The target was a pentapeptide repeat protein from Chroococcidiopsis cubana.

Target sequence: MDLKNFYFHTANLSNADFRGTNLSNANLFGANLVNTNLSNANLSNSLLCFVKWGNTNLNGAIVKGARFDDDYWLSETQRRDLIERGAIFIVHDESKSYHTAEDCQ

Starting nanobody, numbered sequentially along the chain: EVQLVESGGGLVQPGGSLRLSCAASGYPFSTNQMGWYRQAPGKGREFVAAIGPGGSTVYADSVKGRFTISRDNSKNTVYLQMNSLRAEDTAVYYCAAVDPRLGRYAYWGQGTQVTVSS

Structure prediction before any mutation:
């Protein structure tokens, strides 16, 4: 399935099956990905800040250049693994009460 | 000026079907992503379905297998076929269009009411 460049900003995509899906450059800012299967998905250069990650399968996912935040949802072990696979973790400005996709870049 | 006009809403019994339409004008329809969102009374607006210019579709889990999004570029129209309707599908349904210059959904219709009553 080809979802390259898709806008999912804040969408509830919980329980979705995205195995092997091309999500390169997709905007997933603020999306709910709880129980979502992203195994072997292409997430390269996607925007993944403020995402809900509970029970999300990222095994074998391509995350080079994908932008994550330092969030509540991911364990330190998961974060280190994603960084080793080329993900970029960003730090948010704590003085802001509202964040946009621009804050994820 | 971009205008999105939804139609096809109405009152239907559980298990029934409706087909929503959204006609776009003043918008580069054939090259852009279109979507459907809905809002139940007292709730926030939630994602229902999206369709890309290449025809790829994505559905919220709650509607997958029951709803079908499609598009007709010759009519600048996106459709939502809703089958096996349930009470929880009761909402105002909004058509949404991405503004490619802004990189986000920027255009919304006035909405069409769908009511599923037992």
């Amino acid at each position: 399935m080809d979802l390259k460049n898709f806008y999912f900003h804040t969408a509830n995509l919980s329980n979705a099956d995205f195995r092997g899906t091309n999500l390169s450059n997709a905007n997933l800012f603020g999306a709910n990905l709880v129980n979502t299967n992203l195994s072997n998905a292409n997430l390269s250069n996607s925007l993944l800040c403020f995402v809900k990650w509970g029970n999300t399968n990222l095994n074998g996912a391509i995350v080079k250049g994908a932008r994550f935040d330092d969030d509540y949802w991911l364990s330190e072990t998961q974060r280190r693994d994603l960084i080793e696979r080329g993900a970029i973790f960003i730090v948010h400005d704590e003085s802001k009460s509202y964040h946009t996709a621009e804050d994820c870049q | 000026e971009v205008q999105l006009v939804e139609s096809g809403g109405g009152l239907v019994q559980p298990g029934g079907s409706l087909r929503l339409s959204c006609a776009a004008s003043g918008y580069p329809f054939s090259t852009n992503q279109m979507g459907w969102y809905r809002q139940a009374p007292g709730k926030g607006r939630e994602f229902v379905a999206a369709i890309g210019p290449g025809g790829s579709t994505v559905y919220a889990d709650s509607v997958k297998g029951r709803f079908t999004i499609s598009r007709d570029n010759s009519k600048n129209t996106v459709y939502l076929q809703m089958n096996s309707l349930r009470a929880e599908d009761t909402a105002v349904y909004y058509c949404a269009a991405v503004d490619p210059r802004l990189g986000r959904y920027a255009y919304w219709g006035q909405g069409t009411q769908v009511t599923v009553s037992s």

All structures and binding effects below came from computation, not from measurement.

## Round 1

Q33Y+I51M+G103Y versus the starting design, in predicted binding: a large advantage to the starting design. The variant had no reliable pose. The binder's Gln33, in CDR1, had packed against target Phe6 and hydrogen-bonded to the backbone of target Tyr7, while Ile51 (CDR2) and Gly103 (CDR3) had only grazed the target. Losing the glutamine's bond may have mattered, but the three replacements could not be separated.

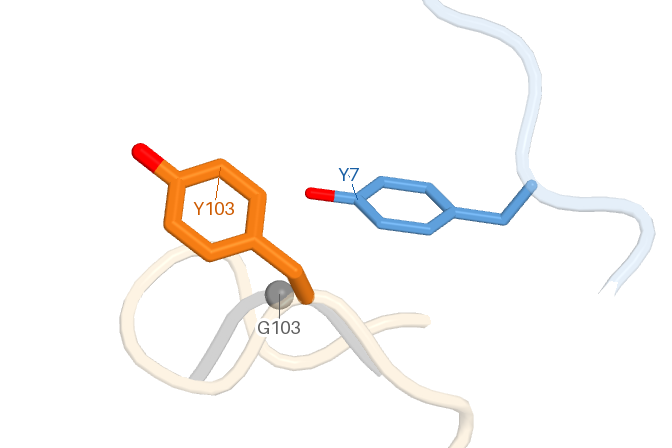
G103Y overlaid on the earlier pose near target Tyr7, with the old side chain gray, the new one orange and target residues blue. Here and below, any dashes link polar atoms that lie close in one sampled model; the discussion ignores those that don't recur across predictions.

## Round 2

Versus the starting design, which remained the working design, A50S was predicted to bind far worse. The binder's Ala50, in CDR2, had lightly touched target Phe6, and with serine no convincing pose emerged. A hydroxyl may have been poorly accommodated beside that aromatic ring.

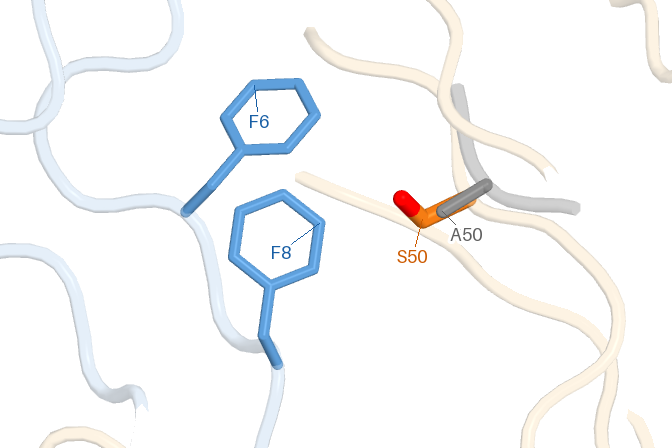
A50S with target Phe6 and Phe8.

## Round 3

The predicted affinity of S56I+V58P+R104H came out far behind the working design's, with no dependable pose. In CDR2, Ser56 had hydrogen-bonded to the backbone of target Asp2, and Val58 had packed against target Leu3, Phe6, Phe8 and Phe18. Arg104, in CDR3, had only brushed target Tyr7. Isoleucine lacks serine's hydroxyl and proline can distort a strand, so either might have contributed.

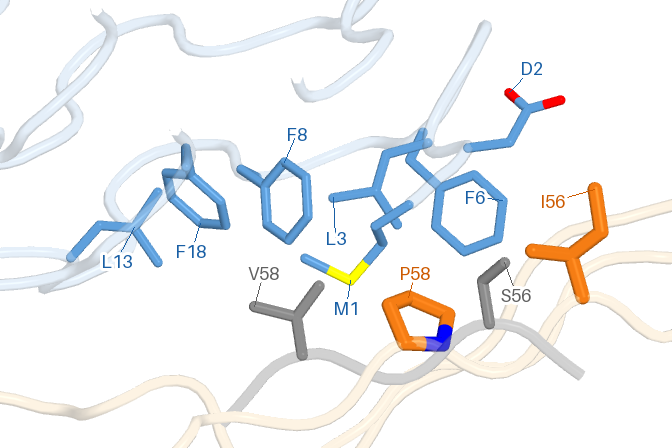
V58P and S56I with target Asp2, Leu3, Phe6, Phe8 and Phe18.

## Round 4

Y105F versus the working design, in modelled binding: advantage to the variant, which was carried forward. The binder's residue 105, in CDR3, made only marginal contact with target Tyr7 before and after. The contacts did not explain the gain, though the position may prefer a side chain without a hydroxyl.

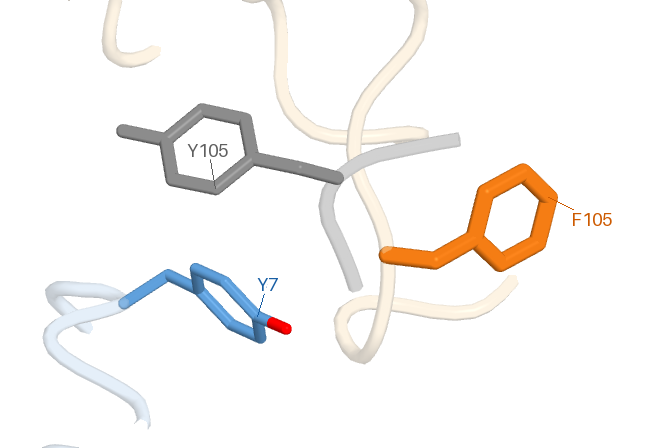
Y105F beside target Tyr7.

## Round 5

Against the working design, now carrying Phe105, F105S was expected to bind worse. Serine still grazed target Tyr7, and binder Ala50 and Ala106 gained packing on target Phe6 and Tyr7, respectively. However, binder Ser56 lost its bond to target Asp2, and framework Asp61 lost both its hydrogen bond and its packing with target Asn15. Removing the ring may have shifted how the whole binder sat.

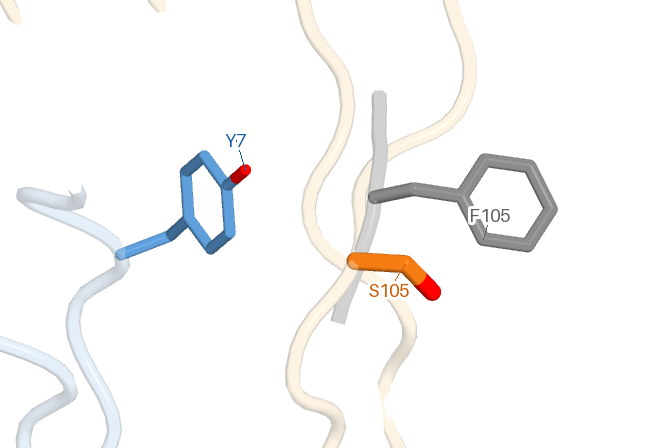
F105S beside target Tyr7.

## Round 6

The computed affinity of Q33L+I51V+T57I fell far behind the working design's, and the variant could not be placed with confidence. In CDR2, Ile51 and Thr57 had made only glancing contact with target Phe6 and Met1, respectively. Leucine could not reproduce Gln33's side-chain bond to the target backbone, a plausible cause that this round did not isolate.

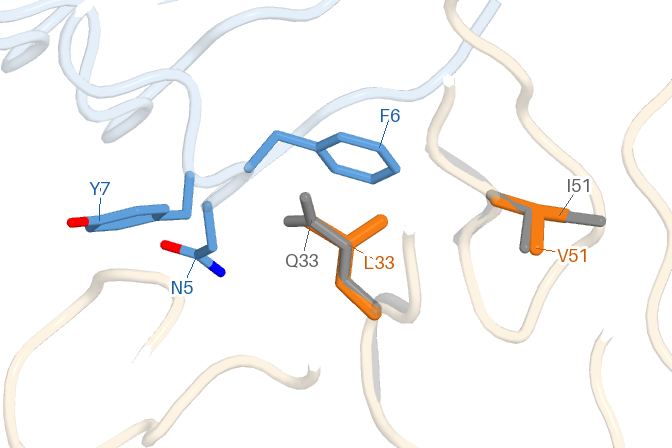
Q33L and I51V overlaid on the earlier pose, with target Asn5, Phe6 and Tyr7.

## Round 7

R104L versus the working design, in predicted binding: advantage to the working design. The binder's Arg104 had lain at the edge of target Tyr7 and Glu102. Leucine skimmed target Tyr7, Asn27 and Ala101 without packing firmly. Losing a positive charge near the acidic Glu102 may have been the cost.

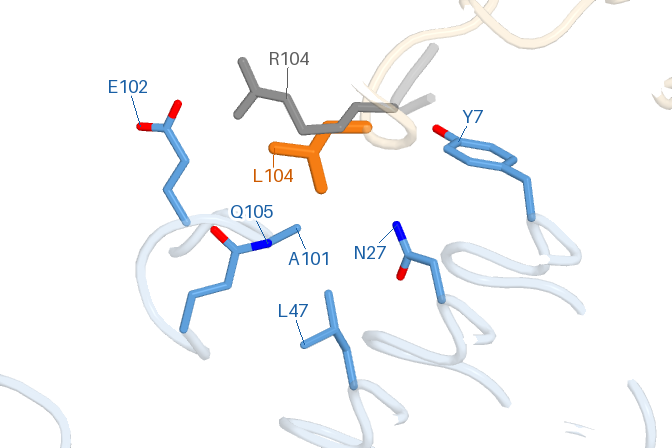
R104L with target Tyr7, Asn27, Ala101 and Glu102.

## Round 8

Compared with the working design, R104Y was predicted to bind worse. The new tyrosine packed against target Tyr7, which arginine had hardly reached, but the light contact with target Glu102 disappeared. As with leucine, an uncharged side chain seemed a poor trade for arginine, even with added packing.

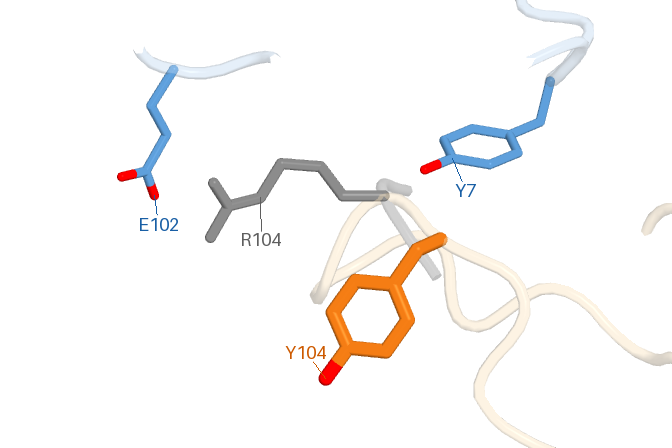
R104Y with target Tyr7 and Glu102.

## Round 9

The modelled affinity of Q33E came out far behind the working design's, with no credible pose. Glutamate has nearly glutamine's shape, but it is charged and lacks the amide's hydrogen-bond donor. This lone replacement suggested that the binder needed a neutral donor here, lying against target Phe6 and bonding to the Tyr7 backbone.

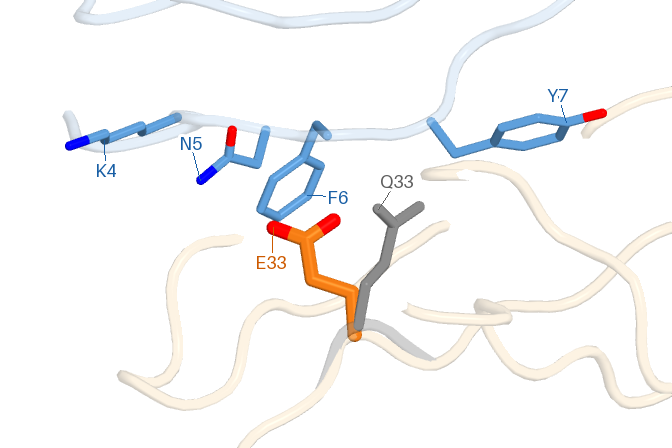
Q33E overlaid on the earlier pose, with target Lys4, Asn5, Phe6 and Tyr7.

## Round 10

N32R+V98P+G103L versus the working design, in computed binding: advantage to the variant, and all three replacements were kept. Residue 32, in CDR1, had no persistent target contact in either form. In CDR3, Pro98 packed on target Tyr7 as valine had.

The visible change was at binder position 103. Glycine had only grazed target Tyr7, whereas leucine packed against target Leu47, Ala101, Glu102 and Gln105 and made a backbone hydrogen bond to target Asn27. That broader footprint may have helped, although no replacement could take the credit alone.

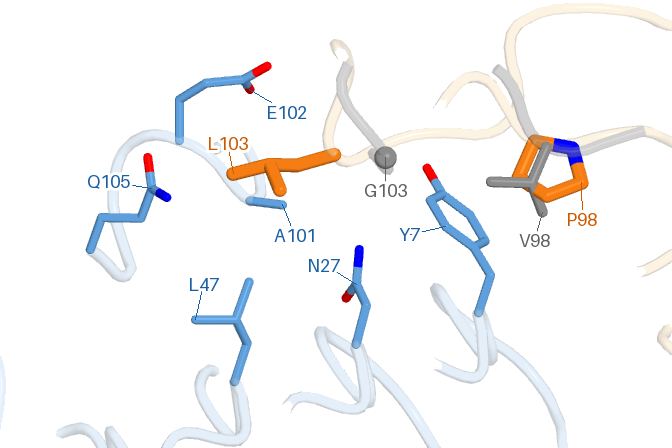
G103L and V98P, with the old binder overlaid on the new pose, near target Tyr7, Asn27, Leu47 and Ala101.

## Round 11

Versus the updated working design, G52N+P98I+L103R was expected to bind far worse, and it yielded no trustworthy pose. Gly52, in CDR2, had just reached target Phe6. The variant added bulk there, removed Pro98's ring from target Tyr7, and put a charge where Leu103 had met the nonpolar target Leu47 and Ala101. Any of these could have been responsible.

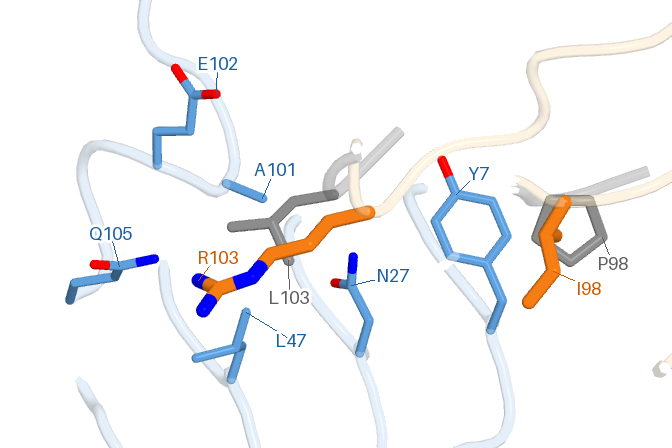
L103R and P98I with target Tyr7, Asn27, Leu47 and Ala101.

## Round 12

The predicted affinity of G52D+P98L+F105Y trailed far behind the working design's, again without a reliable pose. The binder's Pro98 and Phe105 had both been packing against target Tyr7. Like the previous variant, this one replaced Gly52 and Pro98 together, and it also restored the hydroxyl removed in round 4, leaving the cause unresolved.

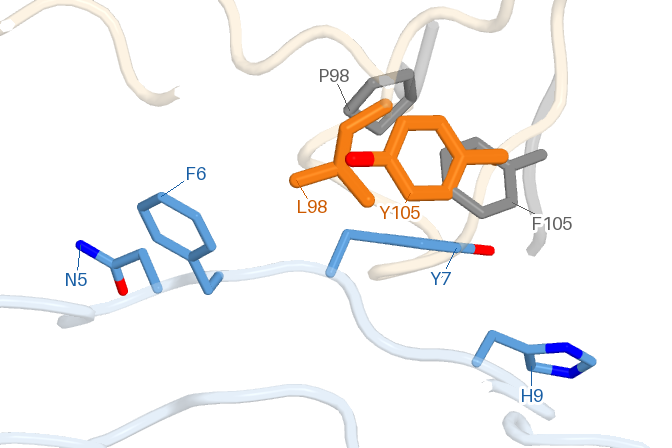
F105Y and P98L overlaid on the earlier pose, with target Phe6, Tyr7 and His9.

## Round 13

L103V versus the working design, in modelled binding: about a tie, so leucine stayed. Valine kept the backbone bond to target Asn27 and the packing on Leu47 and Ala101, and traded target Glu102 and Gln105 for Phe29. Elsewhere, binder Tyr37 gained a hydrogen bond to the backbone of target His9, while binder Arg104 lost a salt bridge with target Glu102. Either aliphatic side chain appeared to suit this patch.

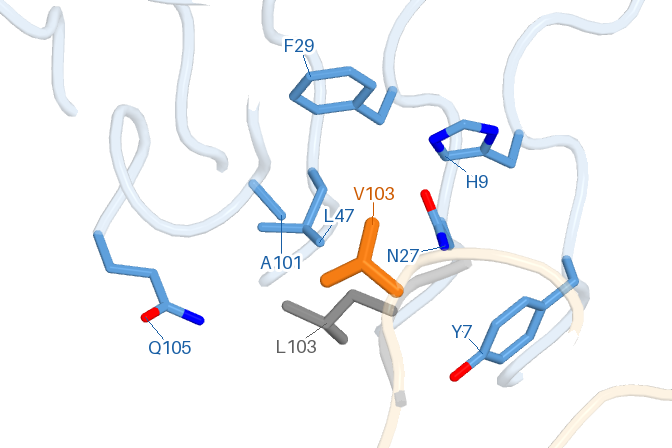
L103V with target Asn27, Phe29, Leu47 and Ala101.

## Round 14

Relative to the working design, L102D was predicted to bind far worse. The binder's Leu102, in CDR3, had only brushed target Tyr7, and aspartate held no lasting contact. Neighbouring Leu103 lost its packing on target Leu47, Ala101 and Glu102 and met target Asn5 instead. New contacts from binder Tyr37 to target His9 and binder Ala50 to target Phe6 did not compensate. Leu102 may have mattered mainly by holding the loop in position.

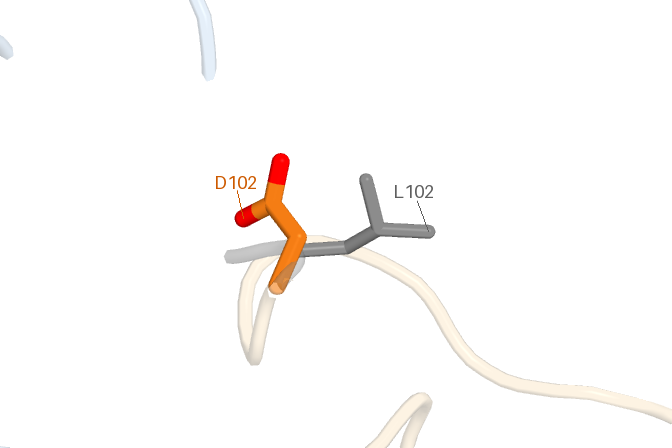
L102D, with the old binder overlaid on the new pose and no target residue close enough to be drawn.

## Round 15

The computed affinity of F105M came out ahead of the working design's, and the replacement was adopted. Phenylalanine had packed against target Tyr7, while methionine hardly touched it, so direct contact did not account for the gain. A flexible, nonpolar side chain may have let CDR3 settle more favorably.

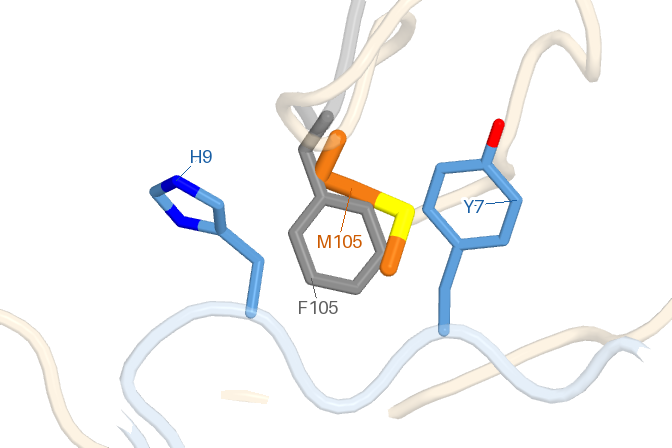
F105M with target Tyr7 and His9.

## Round 16

Q33V+V58F+D99M versus the working design, in predicted binding: a large advantage to the working design. No convincing pose was found. Valine removed Gln33's amide from target Phe6 and Tyr7, and phenylalanine may have crowded Val58's site among target Leu3, Phe8 and Phe18. Asp99, in CDR3, had bonded to target Tyr7 through its backbone, which a new side chain could disturb indirectly. Their separate effects were unknown.

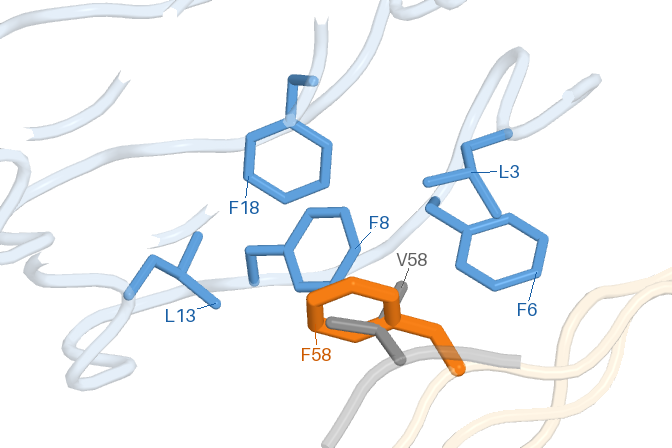
V58F with target Leu3, Phe6, Phe8, Leu13 and Phe18.

## Round 17

Versus the working design, P98V was expected to bind worse. Valine still packed on target Tyr7, but binder Asp99 and Leu102 both lost their backbone hydrogen bonds to that residue. This reversal isolated one replacement from round 10 and suggested that proline's rigidity held the CDR3 backbone in a shape suited to Tyr7.

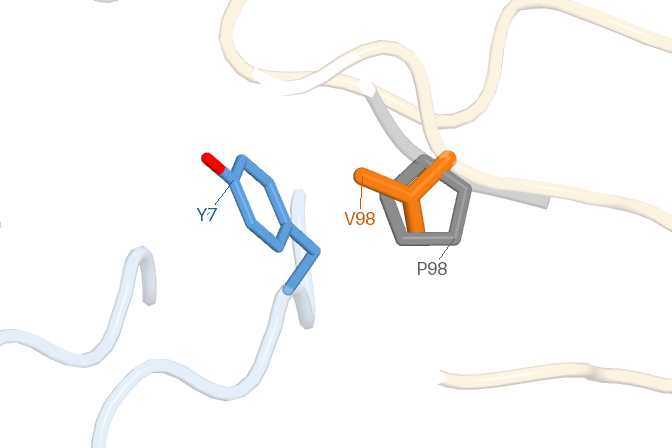
P98V beside target Tyr7.

## Round 18

The modelled affinity of P100L+R101L+R104Q, all in CDR3, came out far behind the working design's. Leu100 packed on target Tyr7 where proline had made a backbone hydrogen bond, and binder Asp99 and Leu102 lost their bonds to Tyr7 too. Residue 101 moved from grazing target Tyr7 to grazing target Glu102, and Gln104 packed on target His9 as arginine had. A looser loop was one plausible explanation, but two positive charges had also gone.

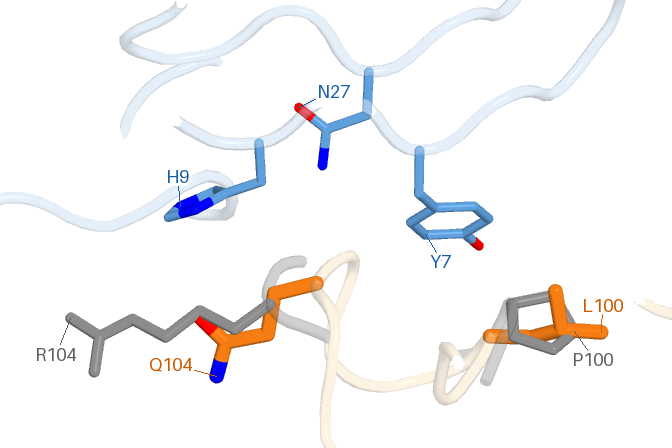
R104Q and P100L with target Tyr7, His9 and Asn27.

## Round 19

M105Y versus the working design, in computed binding: advantage to the working design. Tyrosine packed against target Tyr7 and hydrogen-bonded to its backbone, where methionine had made little contact. The added contacts did not explain the loss, although it agreed with round 4, where tyrosine had also been the less favored residue.

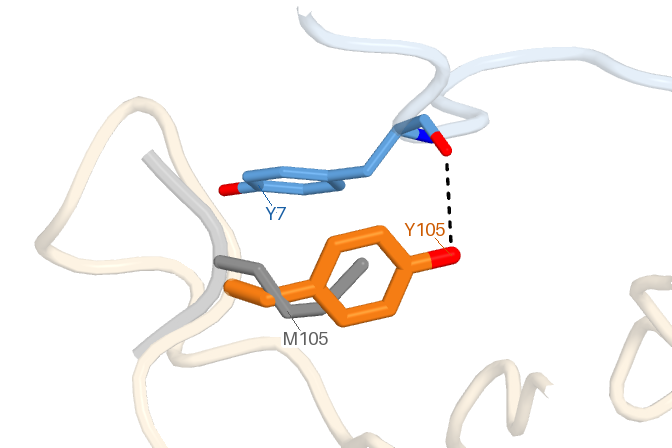
M105Y beside target Tyr7.

## The final design and what the target favored

The best design carried N32R+V98P+G103L+Y105M. It had a confidently modelled interface and was predicted to bind far better than the starting nanobody.

Final sequence: EVQLVESGGGLVQPGGSLRLSCAASGYPFSTRQMGWYRQAPGKGREFVAAIGPGGSTVYADSVKGRFTISRDNSKNTVYLQMNSLRAEDTAVYYCAAPDPRLLRMAYWGQGTQVTVSS

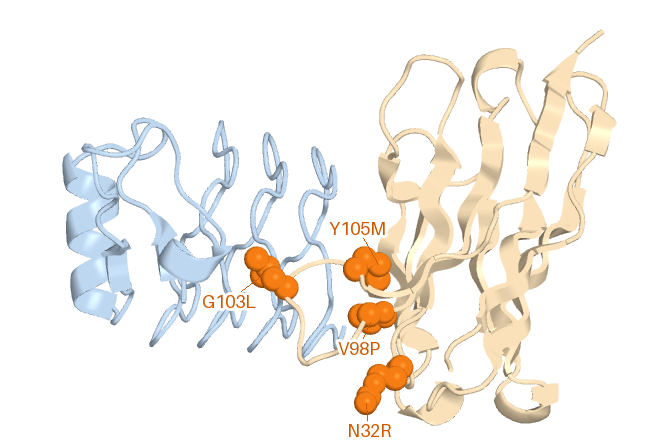
The whole final complex, with the target pale blue, the binder pale orange and side chains that differ from the start as orange spheres.

The predictions favored a binder organized around target Tyr7, in a site made mostly of loops. They favored a neutral amide at binder position 33, packing on target Phe6 and Tyr7 and bonding to the Tyr7 backbone. Proline was preferred at 98, apparently shaping CDR3 so that the backbones of Asp99, Pro100 and Leu102 could also bond to Tyr7. Leucine or valine suited position 103, near target Asn27, Phe29 and the helical Ala101. Arginine was favored at 104, finally packed on target His9, and a nonpolar side chain at 105, with methionine best among those tried.

The rest of the interface was retained without being tested by single replacements. Binder Phe47 and Val58 covered the hydrophobic patch of target Leu3, Phe8, Ala11, Leu13 and Phe18, while binder Ser56 and Asp61 hydrogen-bonded to target Asp2 and Asn15, respectively.

On the binder, the predictions disfavored acidic residues at 33 and 102, serine at 50, valine at 98, leucine or tyrosine at 104, and hydroxyl-bearing side chains at 105. Extra contact with target Tyr7 was not enough by itself, and the modelled preference was for keeping the backbone hydrogen bonds around it.